# Designing a nanobody against an Acinetobacter DUF1871 protein

The target is a DUF1871 domain-containing protein from Acinetobacter pragensis, possibly just one domain of it. The binding site spans two helical stretches and their neighboring loops, mixing acidic side chains with hydrophobic ones.

Target sequence: MILKIYDPFYEASMNSEERSELFIQQIQNVLLHDWDPLNIRKNSSMQDEYDAYIVDVLDILEDENATAAEIAHCLQEIEHEFLGLKKPTDRAEKAAAKIWQHFENFIA

Starting nanobody: QVQLVESGGGLVQAGGSLRLSCAASGFTFLPKGAAWYRQAPGKEREWVAAILSKSGFTKYADSVKGRFTISRDNAKNTVYLQMNSLKPEDTAVYYCYVDGSRRYWGQGTQVTVSA

Folding the sequences together gives this model.
Amino acid sequence: MILKIYDPFYEASMNSEERSELFIQQIQNVLLHDWDPLNIRKNSSMQDEYDAYIVDVLDILEDENATAAEIAHCLQEIEHEFLGLKKPTDRAEKAAAKIWQHFENFIA
Amino acid sequence: QVQLVESGGGLVQAGGSLRLSCAASGFTFLPKGAAWYRQAPGKEREWVAAILSKSGFTKYADSVKGRFTISRDNAKNTVYLQMNSLKPEDTAVYYCYVDGSRRYWGQGTQVTVSA
């Protein structure tokens, strides 16, 4: 109990649930701070607006043939088809690359 | 088992108003949000408006800004499109689009605006 608080190797001994929670938080942070197609990241009442898309990213990553390009495509479809954003940008590709790097670290 | 049913279309004179409804059944409404599209004869399907489920943030196509209002009633599992100051150019089949666990389309409701 108290010994877990003072264990200097606690992060090195993270169980699979703790590692998964960190990865989900990393995805959340990328969607809000790097992707952010609505430019809402500084609005304190909208900080969880993109959280529903975390599931879409995780569903893609469950496929053994997953790629960063598939994540980018998913984010681009949300931008274009749901949000009606027509201008081409590279924000979805940049966000997907960051998520992919976190994923590679997660599965290493 | 999941259905989207649009209603409220009809024939209206220019300058008039209509309120479209999109009722969802078979799932809890919209962890992500809903949108309206329209398709005029011989034209591509056009995005009209969207509403986000959590904040209620709304976004509109330039062609309808100030005239159309998207809204929702979560208790009724329904999304609305209030269309005011209608023009003949608004004539189209209007489709509800829901971004949930999957993407769902309604069957459409006809709106006809006479001069």

Numbering runs sequentially along each chain, without an antibody scheme. Every structure and binding outcome here is computed rather than measured.

Initially, the binder's CDR1 meets target A52, Y53 and D56, while CDR2 reaches target L38, M46, D48 and E49. All three binder CDRs and the framework gather around target F82. Each design makes two replacements in the working design, the best one so far.

## F29R/K32R

Q: How does F29R/K32R change predicted binding?

A: It boosts it greatly. In CDR1, binder R32 keeps the lysine's packing on target A52 and Y53 and its salt bridge to D56. Position 29 has no steady contact before or after, and binder A35 loses target F82. These contacts don't explain the gain, though arginine may suit the acidic surface. This becomes the working design.

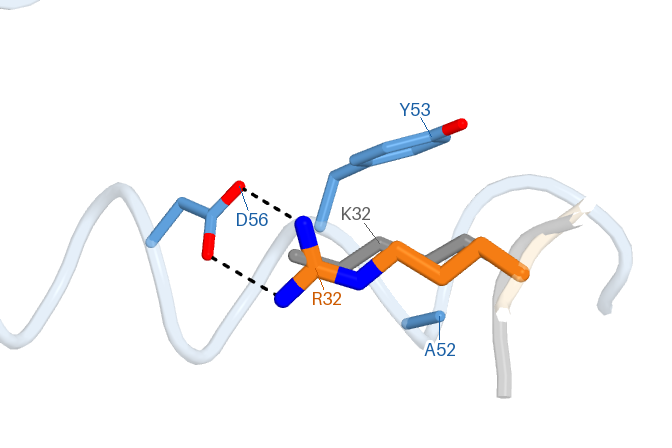
K32R beside target A52, Y53 and D56, with the old side chain gray, the new one orange and target residues blue. In every panel, a dashed line is a polar contact in that particular model; the description keeps to bonds found in a majority of the models.

## I51M/Y97W

Q: My budget covers only designs predicted to bind better. Does I51M/Y97W qualify?

A: It doesn't; predicted binding falls sharply. Binder position 51, in CDR2, only grazes target F82 either way. In CDR3, Y97 rests against target E81 and F82, whereas tryptophan keeps only F82, perhaps because its larger ring fits poorly. Neither replacement is kept.

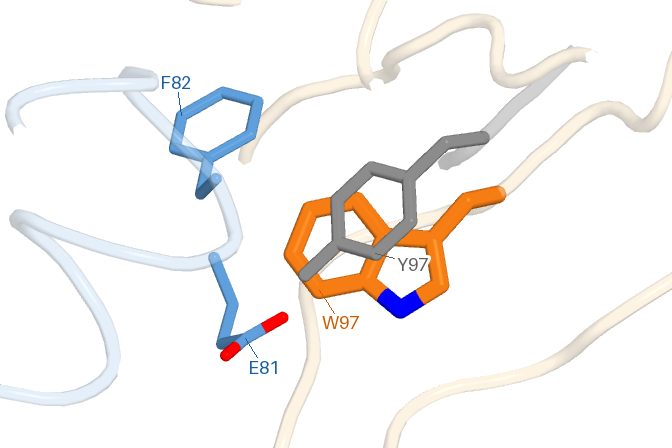
Y97W with target E81 and F82.

## L52F/S55E

Q: Is predicted binding lower or higher after L52F/S55E?

A: Much lower, and the binder has no reliable placement. In CDR2, L52 had packed against target E49 and F82, while S55 touched M46 and hydrogen-bonded to E49. Glutamate could repel E49, and phenylalanine could crowd the site. The working design stands.

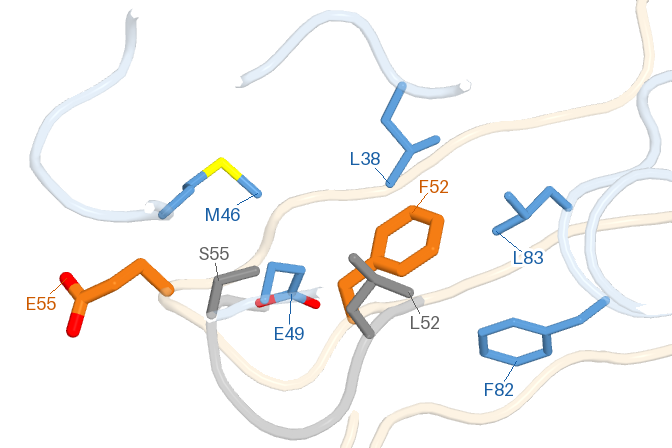
L52F/S55E with target L38, M46, E49, F82 and L83.

## L30I/Y97L

Q: Would swapping the working design for L30I/Y97L improve our predicted hit?

A: Yes, the model shows an improvement. Binder L97 preserves the packing on target E81 and F82, A35 regains F82, and framework W105 now meets E81. The smaller leucine may let its neighbors settle closer. CDR1 position 30 makes no lasting contact either way, though an indirect contribution is possible. Both replacements carry forward.

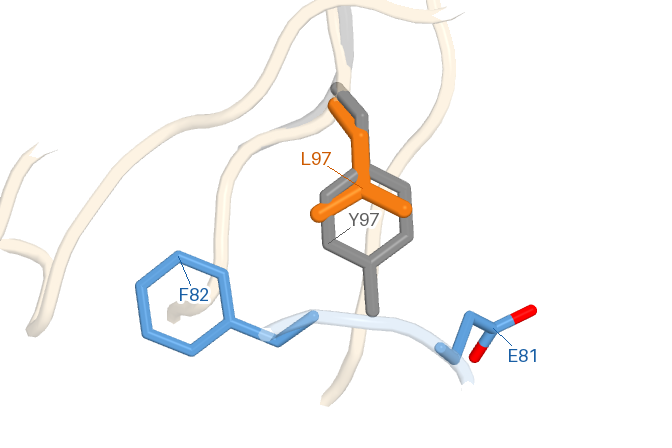
Y97L with target E81 and F82.

## A50V/G100S

Q: Is the predicted effect of A50V/G100S on affinity enhancing, neutral or detrimental?

A: Enhancing. Binder position 50, in CDR2, lies against target F82 before and after, and valine offers the ring more nonpolar surface. Position 100 has no stable contact, though replacing glycine might stiffen CDR3. Either could account for the gain, and both join the working design.

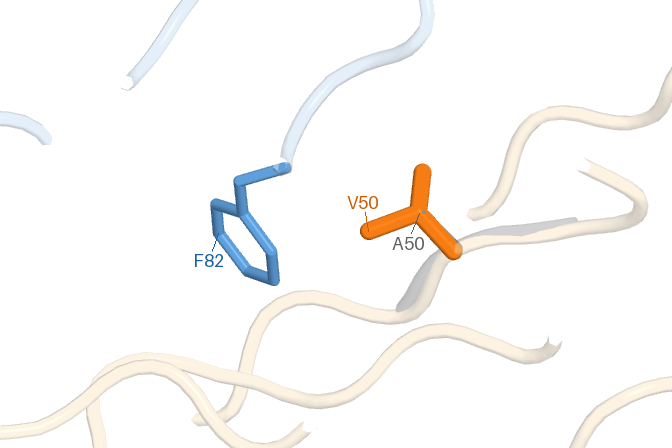
A50V with target F82.

## S55W/K59W

Q: What is the predicted effect of S55W/K59W on binding?

A: Negative, and strongly so. No convincing complex emerges. Binder S55 had hydrogen-bonded to target E49, while K59, also in CDR2, only skimmed L83, G84 and L85. Tryptophan may be too bulky at either position. Both are dropped.

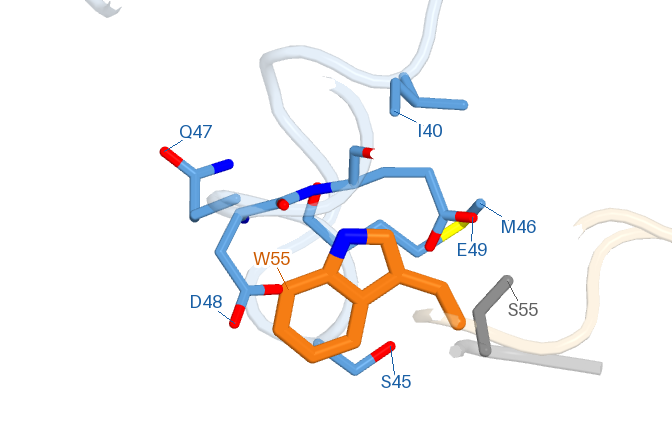
S55W laid onto the earlier design's pose, with target I40 and S45 through E49.

## R29Q/A34Y

Q: Briefly, what does R29Q/A34Y do to predicted binding?

A: It leaves it about the same. In the current working design, binder R29 packs on target V55 and forms salt bridges with D56 and D59, all of which glutamine gives up. CDR1 position 34 hardly touches target F82 as alanine or tyrosine. The bridges may be worth little, or tyrosine may compensate indirectly. R29 and A34 stay.

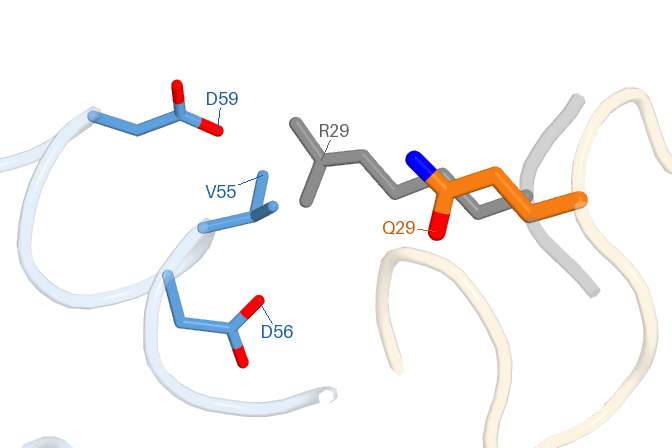
R29Q with target V55, D56 and D59.

## G33L/D99W

Q: If only predicted improvements earn a place, does G33L/D99W get one?

A: No; predicted binding drops steeply, and the model cannot place the binder confidently. In CDR3, D99 had hydrogen-bonded to target Y53 and packed on F82, which CDR1's G33 just brushed. Both replacements add bulk near F82, where room may be scarce. Neither is retained.

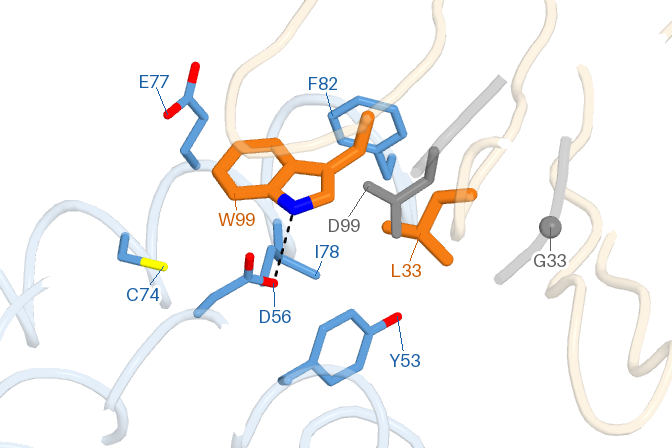
G33L/D99W with target Y53, D56, C74, E77, I78 and F82.

## R32A/D99F

Q: Does R32A/D99F lower or raise predicted binding?

A: It lowers it greatly. Binder A32 still touches target Y53 but loses the arginine's salt bridge to D56 and its packing and backbone hydrogen bond with A52. Binder F99 packs on target E77, I78 and F82 but forfeits the Y53 hydrogen bond. Binder S101 gains a hydrogen bond to target D59, while L97 and W105 lose packing on E81, and R103 on E77. The new contacts apparently cannot repay these losses, and the design is set aside.

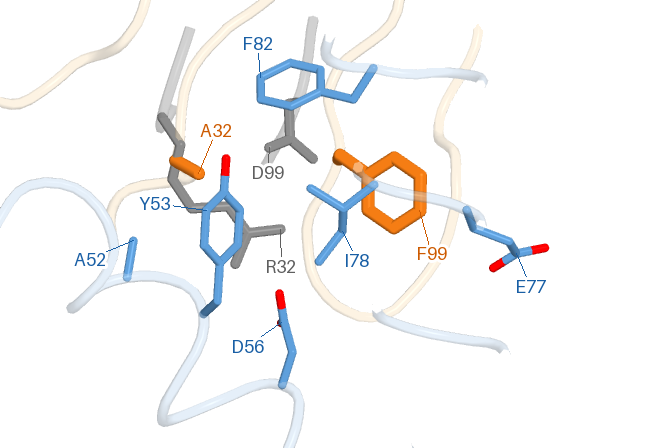
R32A/D99F with target A52, Y53, D56, E77, I78 and F82.

## A34L/S55I

Q: Would A34L/S55I be a predicted upgrade on the working design?

A: No, it is a large predicted setback, with no dependable binding pose. Isoleucine lacks the hydroxyl that binder S55 offers target E49. Since position 34, marginal to target F82, tolerated tyrosine earlier, S55I is the likelier cause. Neither carries forward.

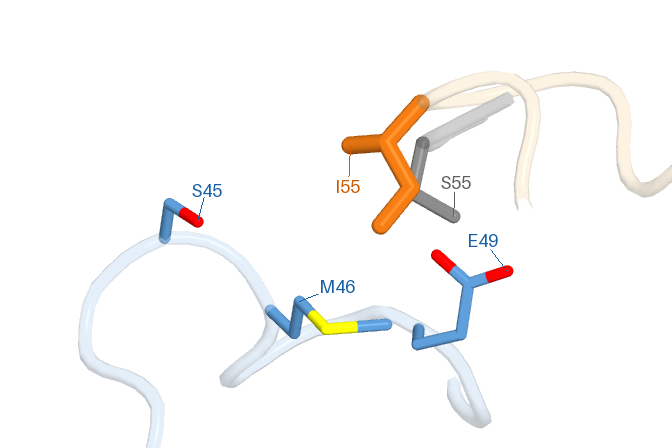
S55I with target S45, M46 and E49.

## I51L/L97Y

Q: Would you class I51L/L97Y as enhancing, neutral or detrimental to predicted affinity?

A: Strongly detrimental. Binder position 51 remains at the fringe of target F82. Restoring Y97 keeps F82 but loses E81, while binder R29 loses its salt bridges and R103 its packing on target E77. This is consistent with leucine fitting better at 97, though I51L may contribute. The working design is unchanged.

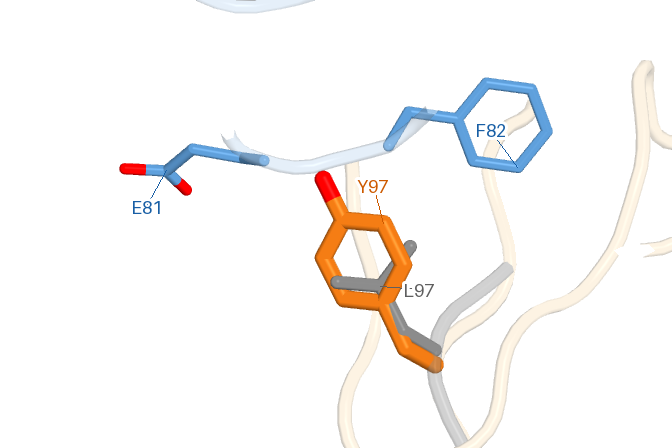
L97Y with target E81 and F82.

## G33Y/I51F

Q: What verdict sums up the predicted effect of G33Y/I51F?

A: Negative, by a wide margin. The binder's placement becomes uncertain. Its G33 and I51 had only slight contact with target F82, so lost contacts explain little; the added rings may instead distort the loops. Both are discarded.

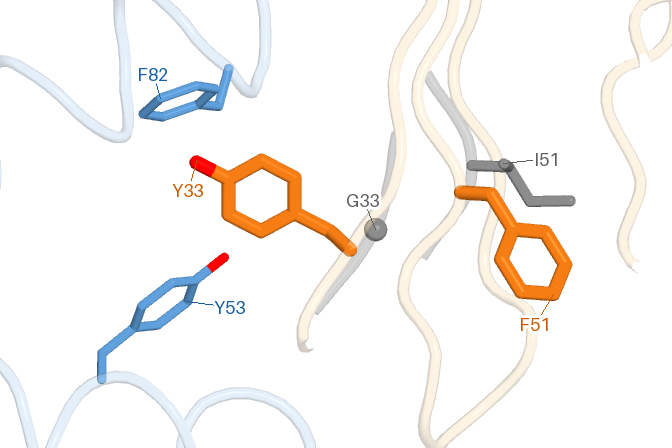
G33Y/I51F with target Y53 and F82.

## R29E/S55Y

Q: In short, how does R29E/S55Y alter predicted binding?

A: It erodes it badly. Binder E29 loses the arginine's contacts with target V55, D56 and D59, and its charge may repel those aspartates. Binder Y55 keeps target M46 and adds packing on D48, but its hydrogen bond shifts from E49 to D48. Either change could be responsible, and neither is adopted.

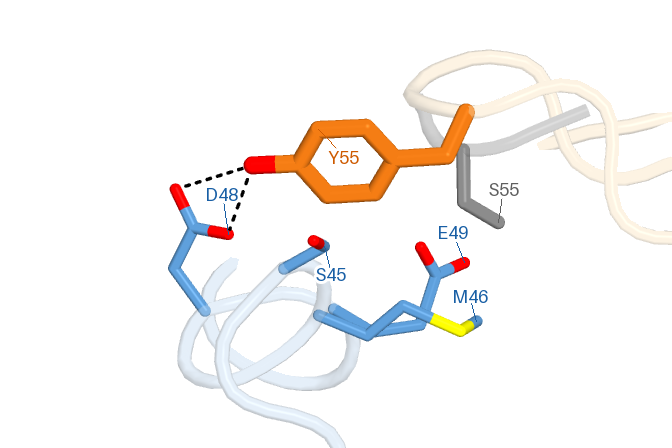
S55Y with target S45, M46, D48 and E49.

## G33Y/S55T

Q: I can fund only predicted gains in binding. Does G33Y/S55T qualify?

A: It doesn't; predicted binding goes far down, without a trustworthy pose. Threonine retains a hydroxyl like the one binder S55 presents to target E49, but adds a methyl group. G33Y, near target F82, also featured in an earlier large loss, so threonine cannot be judged here. The working design holds.

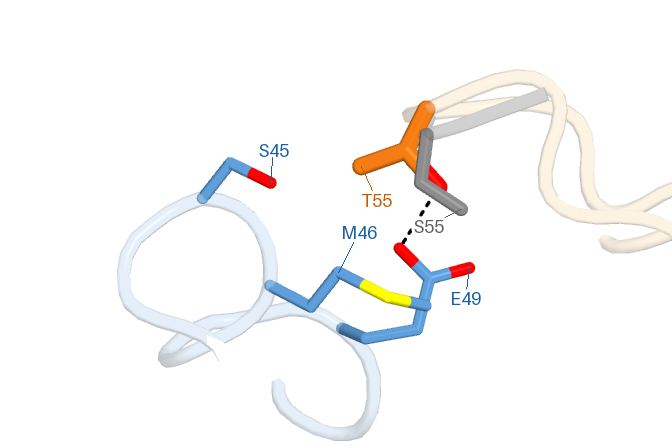
S55T with target S45, M46 and E49.

## R32Y/L97P

Q: With R32Y/L97P, is binding expected to be lower or higher?

A: Far lower, and no clear docking arrangement appears. Tyrosine cannot reproduce binder R32's salt bridge to target D56. Proline may disrupt the strand that holds binder L97 against target E81 and F82. Both are rejected.

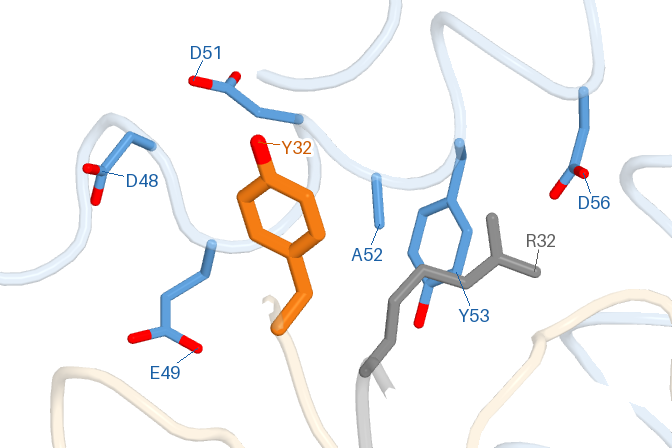
R32Y with target D48, E49, D51, A52, Y53 and D56.

## D99G/R103H

Q: Would moving to D99G/R103H improve our hit in the model?

A: No, it is a major predicted setback. Binder G99 loses the hydrogen bond to target Y53 and scarcely reaches F82. In CDR3, R103 had packed on target E77, E81 and F82 and formed salt bridges with both glutamates, which the shorter, mostly neutral histidine only grazes. Binder R29 also loses its contacts, suggesting a wider shift. Neither replacement stays.

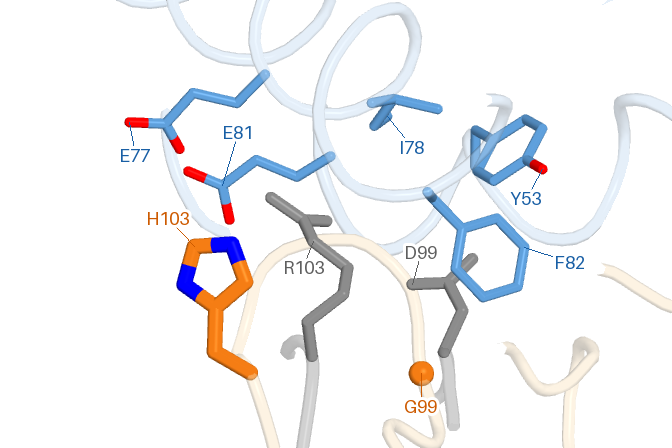
D99G/R103H with target Y53, E77, I78, E81 and F82.

## G33I/L97F

Q: For predicted affinity, is G33I/L97F enhancing, neutral or detrimental?

A: Highly detrimental, with no credible pose. Binder L97 had packed on target E81 and F82, and G33 lay at the edge of F82. Both larger side chains could crowd that area, so the cause is unresolved. The working design remains.

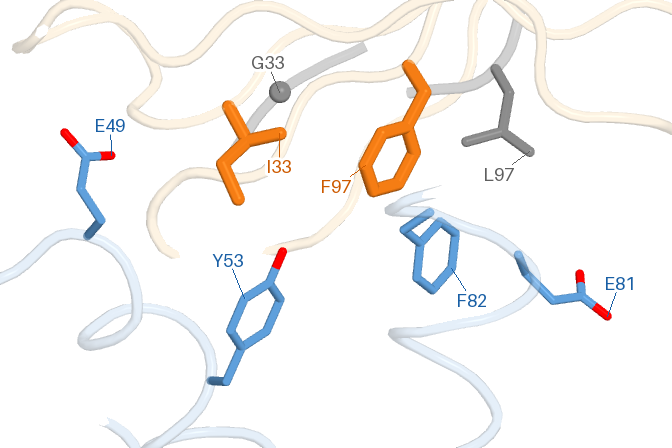
G33I/L97F with target E49, Y53, E81 and F82.

## The overall best design

The best design carries F29R/L30I/K32R/A50V/Y97L/G100S. It is predicted to bind far better than the start, through a confidently modeled interface.

Final sequence: QVQLVESGGGLVQAGGSLRLSCAASGFTRIPRGAAWYRQAPGKEREWVAVILSKSGFTKYADSVKGRFTISRDNAKNTVYLQMNSLKPEDTAVYYCLVDSSRRYWGQGTQVTVSA

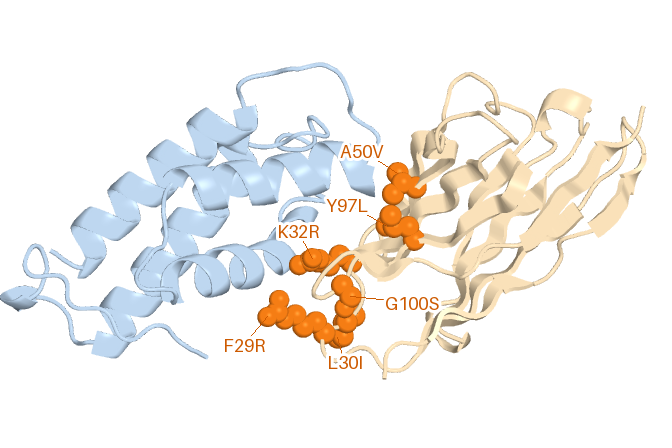
The final complex, with the target pale blue, the binder pale orange and side chains that differ from the start as orange spheres.

## What this target wants from a binder

The predictions favor modestly sized nonpolar side chains around target F82: binder A35, V50, L52 and L97. Framework Y37 and W47 hydrogen-bond to the backbone of target E81 and F82, respectively, and W105 packs on E81.

They also favor positive charges facing the target's acids: binder R32 at D56, K54 at D48, and R103 at E77 and E81. Binder R29 reaches target D56 and D59 but appears more dispensable. Small polar residues supply hydrogen bonds, binder S55 to target E49 and D99 to Y53, while binder F57 covers target L38 and M46.

The models argue against aromatic rings at binder position 97, bulk in place of G33, and replacing R32, I51, S55 or D99. Because every replacement comes paired with another, these single-position preferences remain inferences.